# Reshaping an antibody interface against a HicA family toxin

The target, a bacterial addiction module toxin of the HicA family: MSERLPALTPQKVIRALLRAGFFIHHVSGSHHILKHPDNPKARVTIAYHTRDLKRGTLSKIIEQSCMSIDEFLNLL

The starting antibody Fv: VH: EVQLVQSGAEVKKPGSSVKVSCKASGGTFNLLGISWVRQAPGQGLEWMGAIIPFLDEANYAQKFQGRVTITADESTSTAYMELSSLRSEDTAVYYCARSGSGYVAIDYWGQGTLVTVSS VL: NFMLTQPHSVSESPGKTVTISCTRSSGSIGSSFVQWYQQRPGSAPTTVIYENNQRPSGVPDRFSGSIDSSSNSASLTISGLKTEDEADYYCQSADNSLRIGIFGGGTKLTVL

Predicted starting complex, target first:
């Protein structure tokens, strides 16, 4: 499943999450915490930087979002 | 720490347009929403629309679809609301407000801009 | 879209507790966050409750918010009422699918 994931920066991931209806709940240093008003279980933490996220990190972020990989990819 | 400073009061004729500015300082501009809310004299708060500057996407209440345009300029940290085809019932105080979800939860309000529409 | 209905006015004596209701007409009150705003005459509103029951920094703990799924409503409760609490209060929620905000009609609180 992670092999289906493109190389993505934190900015592109945050864009997809905002399009899915997530909002910025908290920012501490580079760490951005996003929550979704319709799903209390969806809580995503992203360290903001300019490099592509490692595939393992990206896969974990998508899991935290409670979206399928296809749902996430459609928001890119 | 966050401040939202709006442009000054305006007097407009029916059928014209008004564009109100909202300059944000302090805090994050591009990732959080800027909402526009109006209040006619003696009336309650009415949500008009919002934009998340990072997405460059605006959402509007159905009542204002086709008459309102909300935009943002990240380089100046300024949001704009333009309301066209003005009528006397558009006389109101117009507020900009910062929202965390891009459309609803407001944590900071601008000072308000009075727009008077009269012939 | 749905509507949020508030009582037009409420009143109570200093030191007492008041509760202002906000009833949602369709769909669940719990499907989106509820905010509460205070507006004194001639002033811009200020936020007193966000995300159902959270207080911004600087808001006294005598302000509290709650959700009741059985009555499909949100409530703002102000204990230890002070004359400075006399204001208009608005609830707000969202239609998250349309990404729009919705305000209640407002409640005038009088502190006798």
């Amino acid at each position: 499943m992670s092999e289906r994931l493109p190389a993505l920066t934190p900015q592109k991931v945050i864009r997809a999450l905002l399009r899915a209806g997530f909002f910025i709940h908290h920012v501490s240093g580079s760490h951005h915490i996003l929550k979704h008003p319709d799903n209390p279980k969806a809580r995503v933490t992203i360290a903001y930087h300019t490099r592509d996220l490692k595939r393992g990190t990206l896969s974990k972020i998508i899991e935290q979002s409670c979206m399928s990989i296809d749902e996430f990819l459609n928001l890119l | 720490e966050v401040q939202l400073v709006q442009s000054g009061a305006e007097v407009k004729k029916p059928g014209s347009s008004v564009k109100v500015s909202c300059k944000a300082s302090g805090g994050t501009f591009n990732l959080l929403g800027i909402s526009w809310v109006r209040q006619a004299p003696g009336q309650g708060l009415e949500w008009m629309g919002a934009i998340i500057p990072f997405l460059d996407e605006a959402n509007y209440a159905q009542k204002f679809q086709g008459r309102v345009t909300i935009t943002a300029d990240e380089s100046t940290s300024t949001a704009y609301m333009e309301l066209s085809s003005l009528r006397s019932e558009d006389t109101a105080v117009y507020y900009c407000a910062r929202s965390g979800s891009g459309y609803v939860a407001i944590d900071y309000w601008g000072q308000g801009t009075l727009v008077t529409v009269s012939s | 879209n749905f509507m949020l209905t508030q009582p037009h006015s409420v009143s109570e004596s200093p030191g007492k507790t008041v509760t202002i209701s906000c009833t949602r007409s369709s769909g669940s009150i719990g499907s989106s966050f509820v905010q509460w705003y205070q507006q004194r005459p001639g002033s811009a509103p200020t936020t007193v409750i966000y995300e159902n029951n959270q207080r911004p920094s600087g808001v006294p703990d005598r302000f509290s918010g709650s959700i009741d799924s059985s009555s499909n409503s949100a409530s703002l409760t102000i204990s230890g009422l002070k004359t400075e609490d006399e204001a208009d209060y608005y609830c707000q929620s969202a239609d998250n699918s349309l990404r729009i905000g919705i305000f209640g009609g407002g409640t005038k609180l009088t502190v006798l």

The site on the target ran from a helix (Gln11, Arg15, Leu18, Arg19) across a strand (Phe23, Ile24) to a loop (Pro37, Asp38). In the starting design, which was the first lead, heavy Phe54, Leu55 and Glu57 met the helix, heavy Leu32 and Ser101 the strand, and light Phe33 and Asn96 the loop. Binder residues are marked heavy or light and numbered sequentially along each chain; unmarked residues are the target's. All structures and outcomes came from computed predictions of the interface, not from measurements.

Design 1. Light Ser31Thr/Asn96Asp greatly reduced predicted binding. Light Asn96 had rested on Pro37 and hydrogen-bonded to Asp38, with light Ser31 grazing both. The variant could not be placed reliably, but an aspartate facing Asp38 would plausibly turn that bond into repulsion.

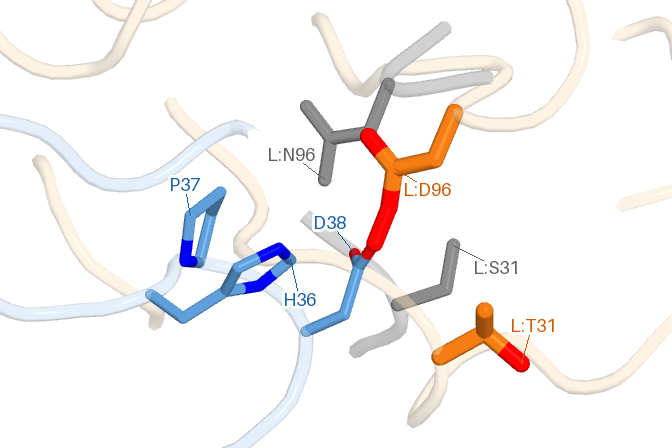
Light Asn96Asp/Ser31Thr near target His36, Pro37 and Asp38, with old side chains gray, new ones orange and target residues blue. Dashes in these pictures mark polar contacts in a single prediction; some don't hold up in repeat predictions, and the text doesn't count them.

Design 2. Heavy Leu31Ile/Ser101Phe/Ala105Arg with light Phe33Pro made a much poorer predicted binder. Heavy Ser101 and light Phe33 had both lain against Phe23. No trustworthy pose emerged, so crowding by the new phenylalanine and loss of the light-chain ring were only possible causes.

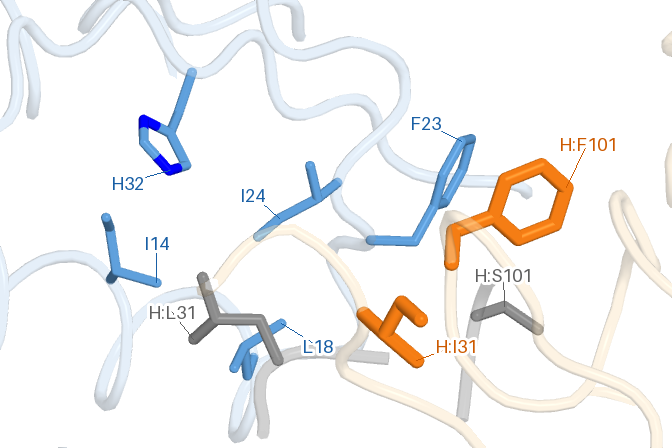
Heavy Ser101Phe/Leu31Ile with target Ile14, Leu18, Phe23 and Ile24.

Design 3. With heavy Leu55Trp and light Glu51Leu, predicted binding was sharply reduced. Heavy Leu55 in CDR-H2 had fitted against Arg15, Leu18 and Arg19, where tryptophan may have been too large. Light Glu51 also gave up its charge near Lys35. The resulting pose was uncertain.

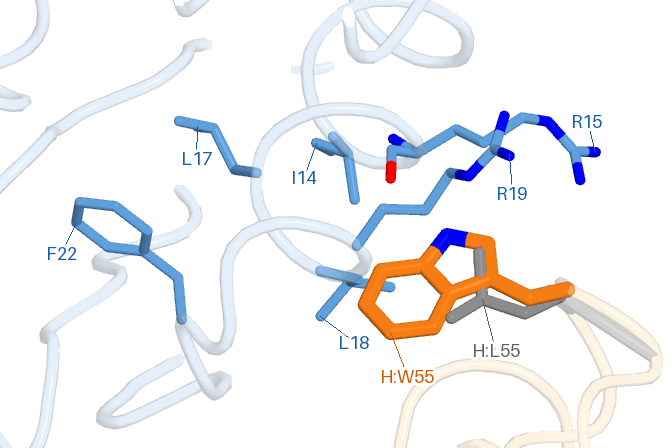
Heavy Leu55Trp, laid onto the earlier pose, with target Arg15, Leu18 and Arg19.

Design 4. Heavy Gly100Ser with light Phe33Pro reduced predicted binding. The complex was not modelled with confidence, but proline probably could not replace an aromatic ring spanning Phe23 and Pro37, and it may have distorted CDR-L1.

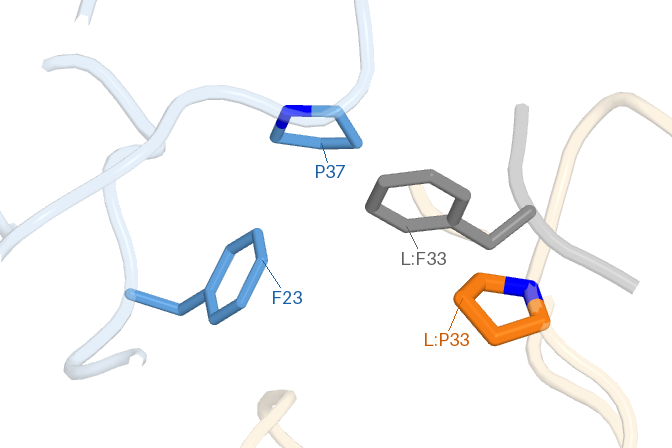
Light Phe33Pro beside target Phe23 and Pro37.

Design 5. Heavy Leu31Asn/Phe54Arg gave a far poorer predicted binder, with no dependable pose. Heavy Phe54 had leaned on Gln11 and Arg15, so arginine there risked repelling Arg15. Heavy Leu31 had skirted Ile14, Leu18 and Ile24, a nonpolar patch unlikely to suit asparagine.

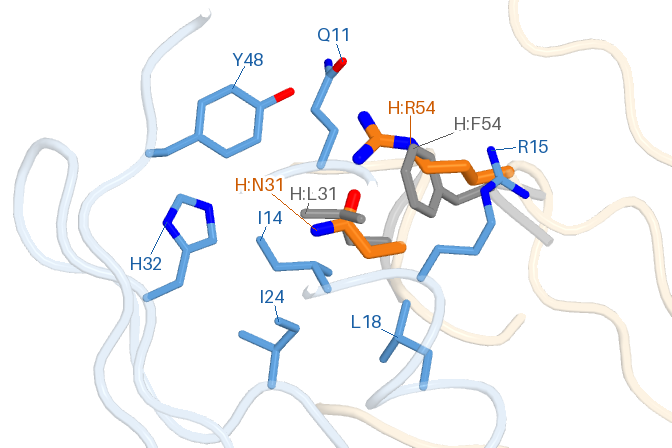
Heavy Phe54Arg/Leu31Asn, laid onto the earlier pose, with target Gln11, Ile14, Arg15 and Leu18.

Design 6. After heavy Phe54Gln and light Ser31Phe, predicted binding was much reduced. Polar glutamine may have covered the helix less well than phenylalanine, while the new light-chain ring may have crowded Pro37 and Asp38. The pose was too uncertain to tell.

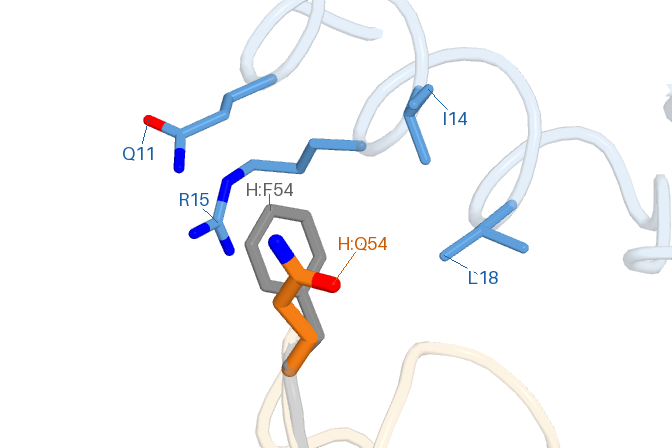
Heavy Phe54Gln, laid onto the earlier pose, with target Gln11, Ile14, Arg15 and Leu18.

Design 7. Heavy Phe54Leu/Gly100Asp/Ser101Gly with light Phe33Tyr improved predicted binding, and all four substitutions passed into the current lead. Heavy Leu54 kept Gln11 and Arg15 and also reached Leu18, suggesting a good aliphatic fit to the helix. Heavy Asp100 took over packing against Phe23 from heavy position 101, and light Tyr33 held Pro37. The set succeeded despite losing the heavy Glu57 salt bridge to Arg19, the heavy Leu55 contact with Arg15, and the backbone hydrogen bond between heavy position 54 and Arg15.

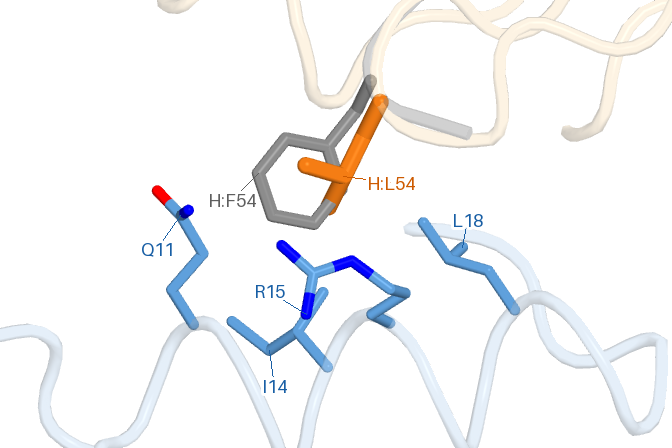
Heavy Phe54Leu among target Gln11, Ile14, Arg15 and Leu18.

Design 8. Heavy Leu55Arg/Tyr103Phe was a much poorer predicted binder than the current lead. Heavy Leu55 had covered Leu18 and Arg19, whereas heavy Tyr103 only brushed Gly21 and Pro37. Added positive charge beside Arg19 was a reasonable suspect, though no reliable pose supported it.

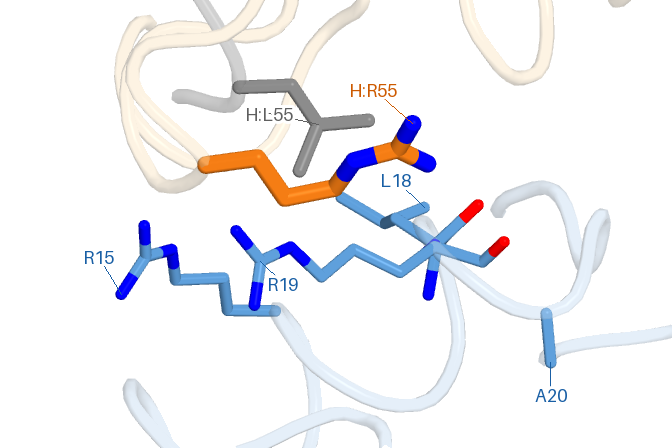
Heavy Leu55Arg near target Arg15, Leu18, Arg19 and Ala20.

Design 9. Heavy Pro53Leu/Asp100Ser/Val104Arg with light Ile100Val strongly reduced predicted binding. Heavy Ser100 gained a hydrogen bond to the Ile24 backbone, and heavy Arg104 extended from Phe23 to Pro37. However, light Tyr33 left Pro37 and light Asn96 lost Asp38, perhaps displaced by the long arginine. The other two substituted positions made no consistent contact before or after.

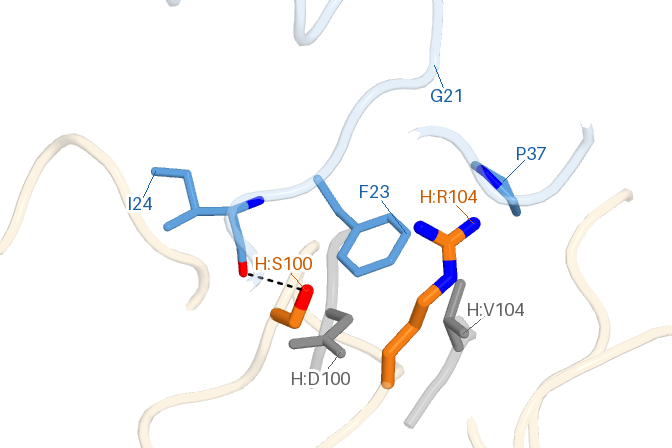
Heavy Asp100Ser/Val104Arg with target Gly21, Phe23, Ile24 and Pro37.

Design 10. Heavy Leu32Tyr/Asp100Ser produced a better predicted binder, which became the current lead. Heavy Tyr32 in CDR-H1 reached Ile24, where leucine in the previous lead had no lasting contact. Heavy Ser100 in CDR-H3 stayed against Phe23 and added a hydrogen bond to the Ile24 backbone. A larger ring and a small hydroxyl thus seemed to suit the strand, although their contributions could not be separated.

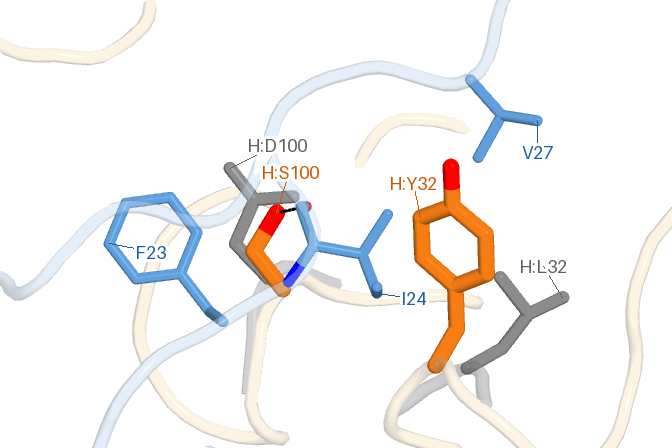
Heavy Asp100Ser/Leu32Tyr beside target Phe23, Ile24 and Val27.

Design 11. Heavy Tyr103Asp with light Asn96Gln left predicted binding greatly reduced. Light Gln96 still touched Pro37 but lost the bond to Asp38, possibly because its amide reached too far. Heavy Asp103 made no stable contact, and its neighbours loosened: heavy Ser100 lost its hydrogen bond and heavy Val104 left Phe23.

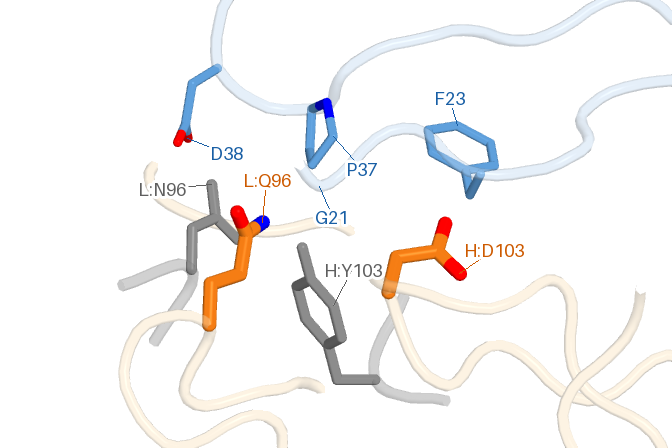
Light Asn96Gln and heavy Tyr103Asp with target Gly21, Phe23, Pro37 and Asp38.

Design 12. Combining heavy Leu55Gln/Gly101Trp with light Asn96Ser/Arg99Glu yielded a far poorer predicted binder. The substitutions threatened the helix packing of heavy Leu55, the light Asn96 bond to Asp38 and a light Arg99 hydrogen bond to the Arg19 backbone, while adding bulk near Phe23. No credible pose showed which mattered.

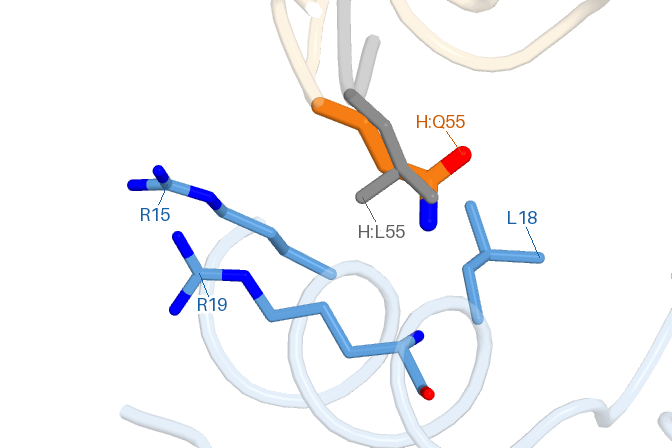
Heavy Leu55Gln next to target Arg15, Leu18 and Arg19.

Design 13. Heavy Leu31Phe/Tyr32Leu/Val104Pro/Ala105Thr markedly reduced predicted binding. Heavy Phe31 settled against Ile14, Ile24 and Tyr48, and heavy Tyr103 met Phe23. Yet heavy Leu32 no longer held Ile24, nor heavy Pro104 Phe23. The new packing apparently did not repay those losses, and proline may also have reshaped CDR-H3.

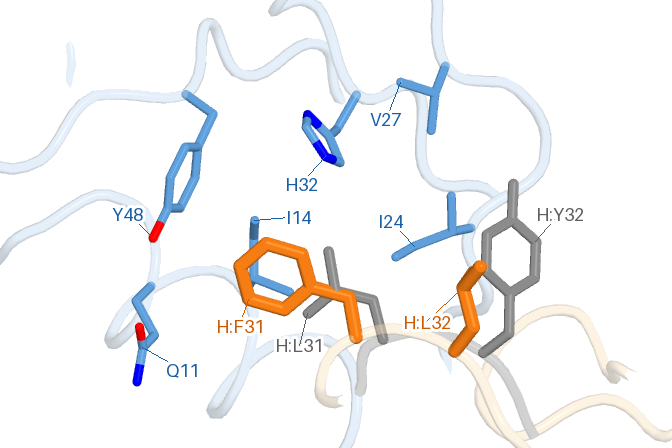
Heavy Leu31Phe/Tyr32Leu with target Ile14, Ile24, Val27 and Tyr48.

Design 14. With heavy Tyr32Leu/Val104Arg, the antibody was a poorer predicted binder. The two positions retained Ile24 and Phe23 respectively, and heavy Asn30 gained a hydrogen bond to Gln11. But light Tyr33 lost Phe23, and light Glu51 lost a salt bridge to Lys35. As in design 9, heavy Arg104 may have disturbed the adjacent light chain.

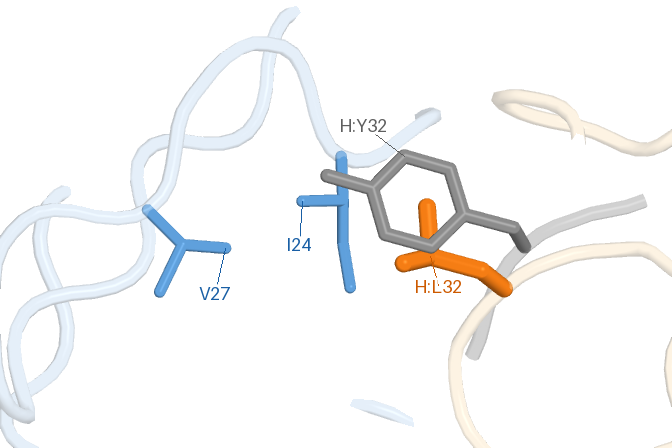
Heavy Tyr32Leu beside target Ile24 and Val27.

Design 15. Light Ala94Asp/Arg99Lys in CDR-L3 reduced predicted binding substantially. Lysine preserved the charge but not the hydrogen bond to the Arg19 backbone, which may need arginine's reach and geometry. Light position 94 had no regular contact either way, so the contacts left its role unexplained.

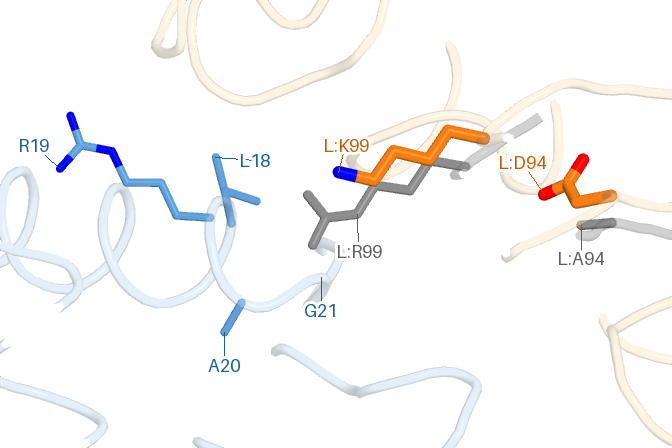
Light Arg99Lys/Ala94Asp near target Leu18, Arg19, Ala20 and Gly21.

Design 16. Heavy Tyr32Leu/Ser100Val with light Ser31Asp/Tyr33Pro was a much poorer predicted binder. Lacking a hydroxyl, heavy Val100 lost the Ile24 backbone bond, and it also left Phe23. Light Pro33 gave up Phe23 and Pro37, and the light Glu51 salt bridge disappeared. Contact of heavy Leu32 with Ile24 and Val27 seemingly could not compensate.

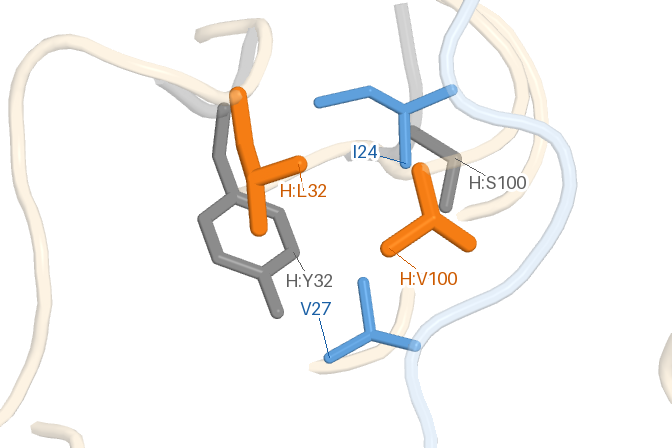
Heavy Ser100Val/Tyr32Leu with target Ile24 and Val27, the old binder laid onto the new pose.

Design 17. Following heavy Asn30Thr/Leu55Tyr, predicted binding was greatly reduced. The antibody adopted a different pose, in which heavy Tyr55 left Arg19, spread across the helix to Ile24 and hydrogen-bonded to His32. Heavy position 30 lost its faint contact with Gln11. The tyrosine's broad footprint may have come at the expense of the overall fit.

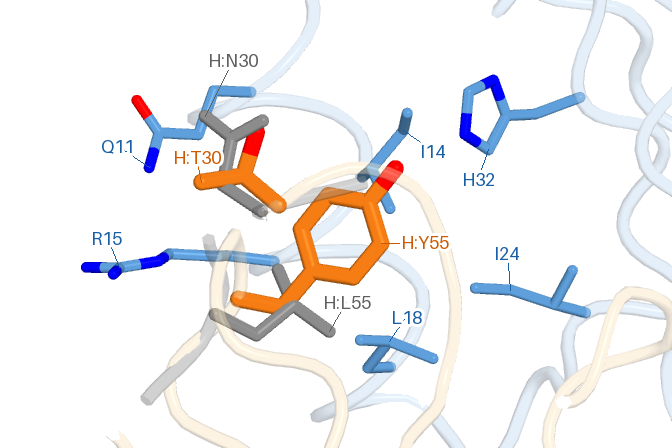
Heavy Leu55Tyr/Asn30Thr with target Gln11, Arg15, Leu18 and His32, the old binder laid onto the new pose.

Design 18. Heavy Tyr32Trp/Ile52Asp with light Tyr33Val/Asn96Asp made a far poorer predicted binder, whose placement was unreliable. Plausible costs included a charge near nonpolar Leu18, an acid facing Asp38 and removal of the ring that covered Phe23 and Pro37.

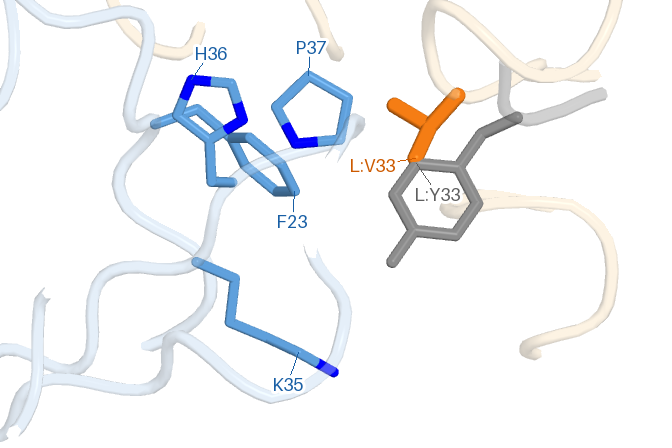
Light Tyr33Val with target Phe23, Lys35, His36 and Pro37.

Design 10 was the best overall, carrying heavy Leu32Tyr/Phe54Leu/Gly100Ser/Ser101Gly and light Phe33Tyr relative to the start. Its predicted binding was greatly improved over the starting design, with moderate confidence in the modelled interface.

Its sequence: VH: EVQLVQSGAEVKKPGSSVKVSCKASGGTFNLYGISWVRQAPGQGLEWMGAIIPLLDEANYAQKFQGRVTITADESTSTAYMELSSLRSEDTAVYYCARSSGGYVAIDYWGQGTLVTVSS VL: NFMLTQPHSVSESPGKTVTISCTRSSGSIGSSYVQWYQQRPGSAPTTVIYENNQRPSGVPDRFSGSIDSSSNSASLTISGLKTEDEADYYCQSADNSLRIGIFGGGTKLTVL

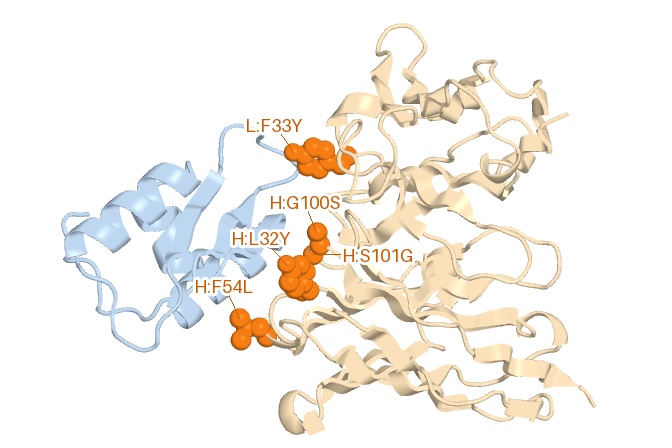
The whole final complex, with the target pale blue, the binder pale orange and side chains that differ from the start as orange spheres.

Because substitutions always came in groups, the preferences of individual positions remained inferences. The predictions favored leucines at heavy 54 and 55 against the target helix. Along Phe23 and Ile24 they favored tyrosine at heavy 32, a small hydroxyl at heavy 100 to bond with the backbone, and compact valine at heavy 104. From the light chain they favored an aromatic ring at 33 over Phe23 and Pro37, glutamate at 51 for His25 and Lys35, asparagine at 96 for Asp38, and arginine at 99 for the Arg19 backbone. They disfavored designs with polar or positive residues at heavy 54 or 55, large rings at heavy 55, arginine or proline at heavy 104, no ring at light 33, or an acid opposite Asp38.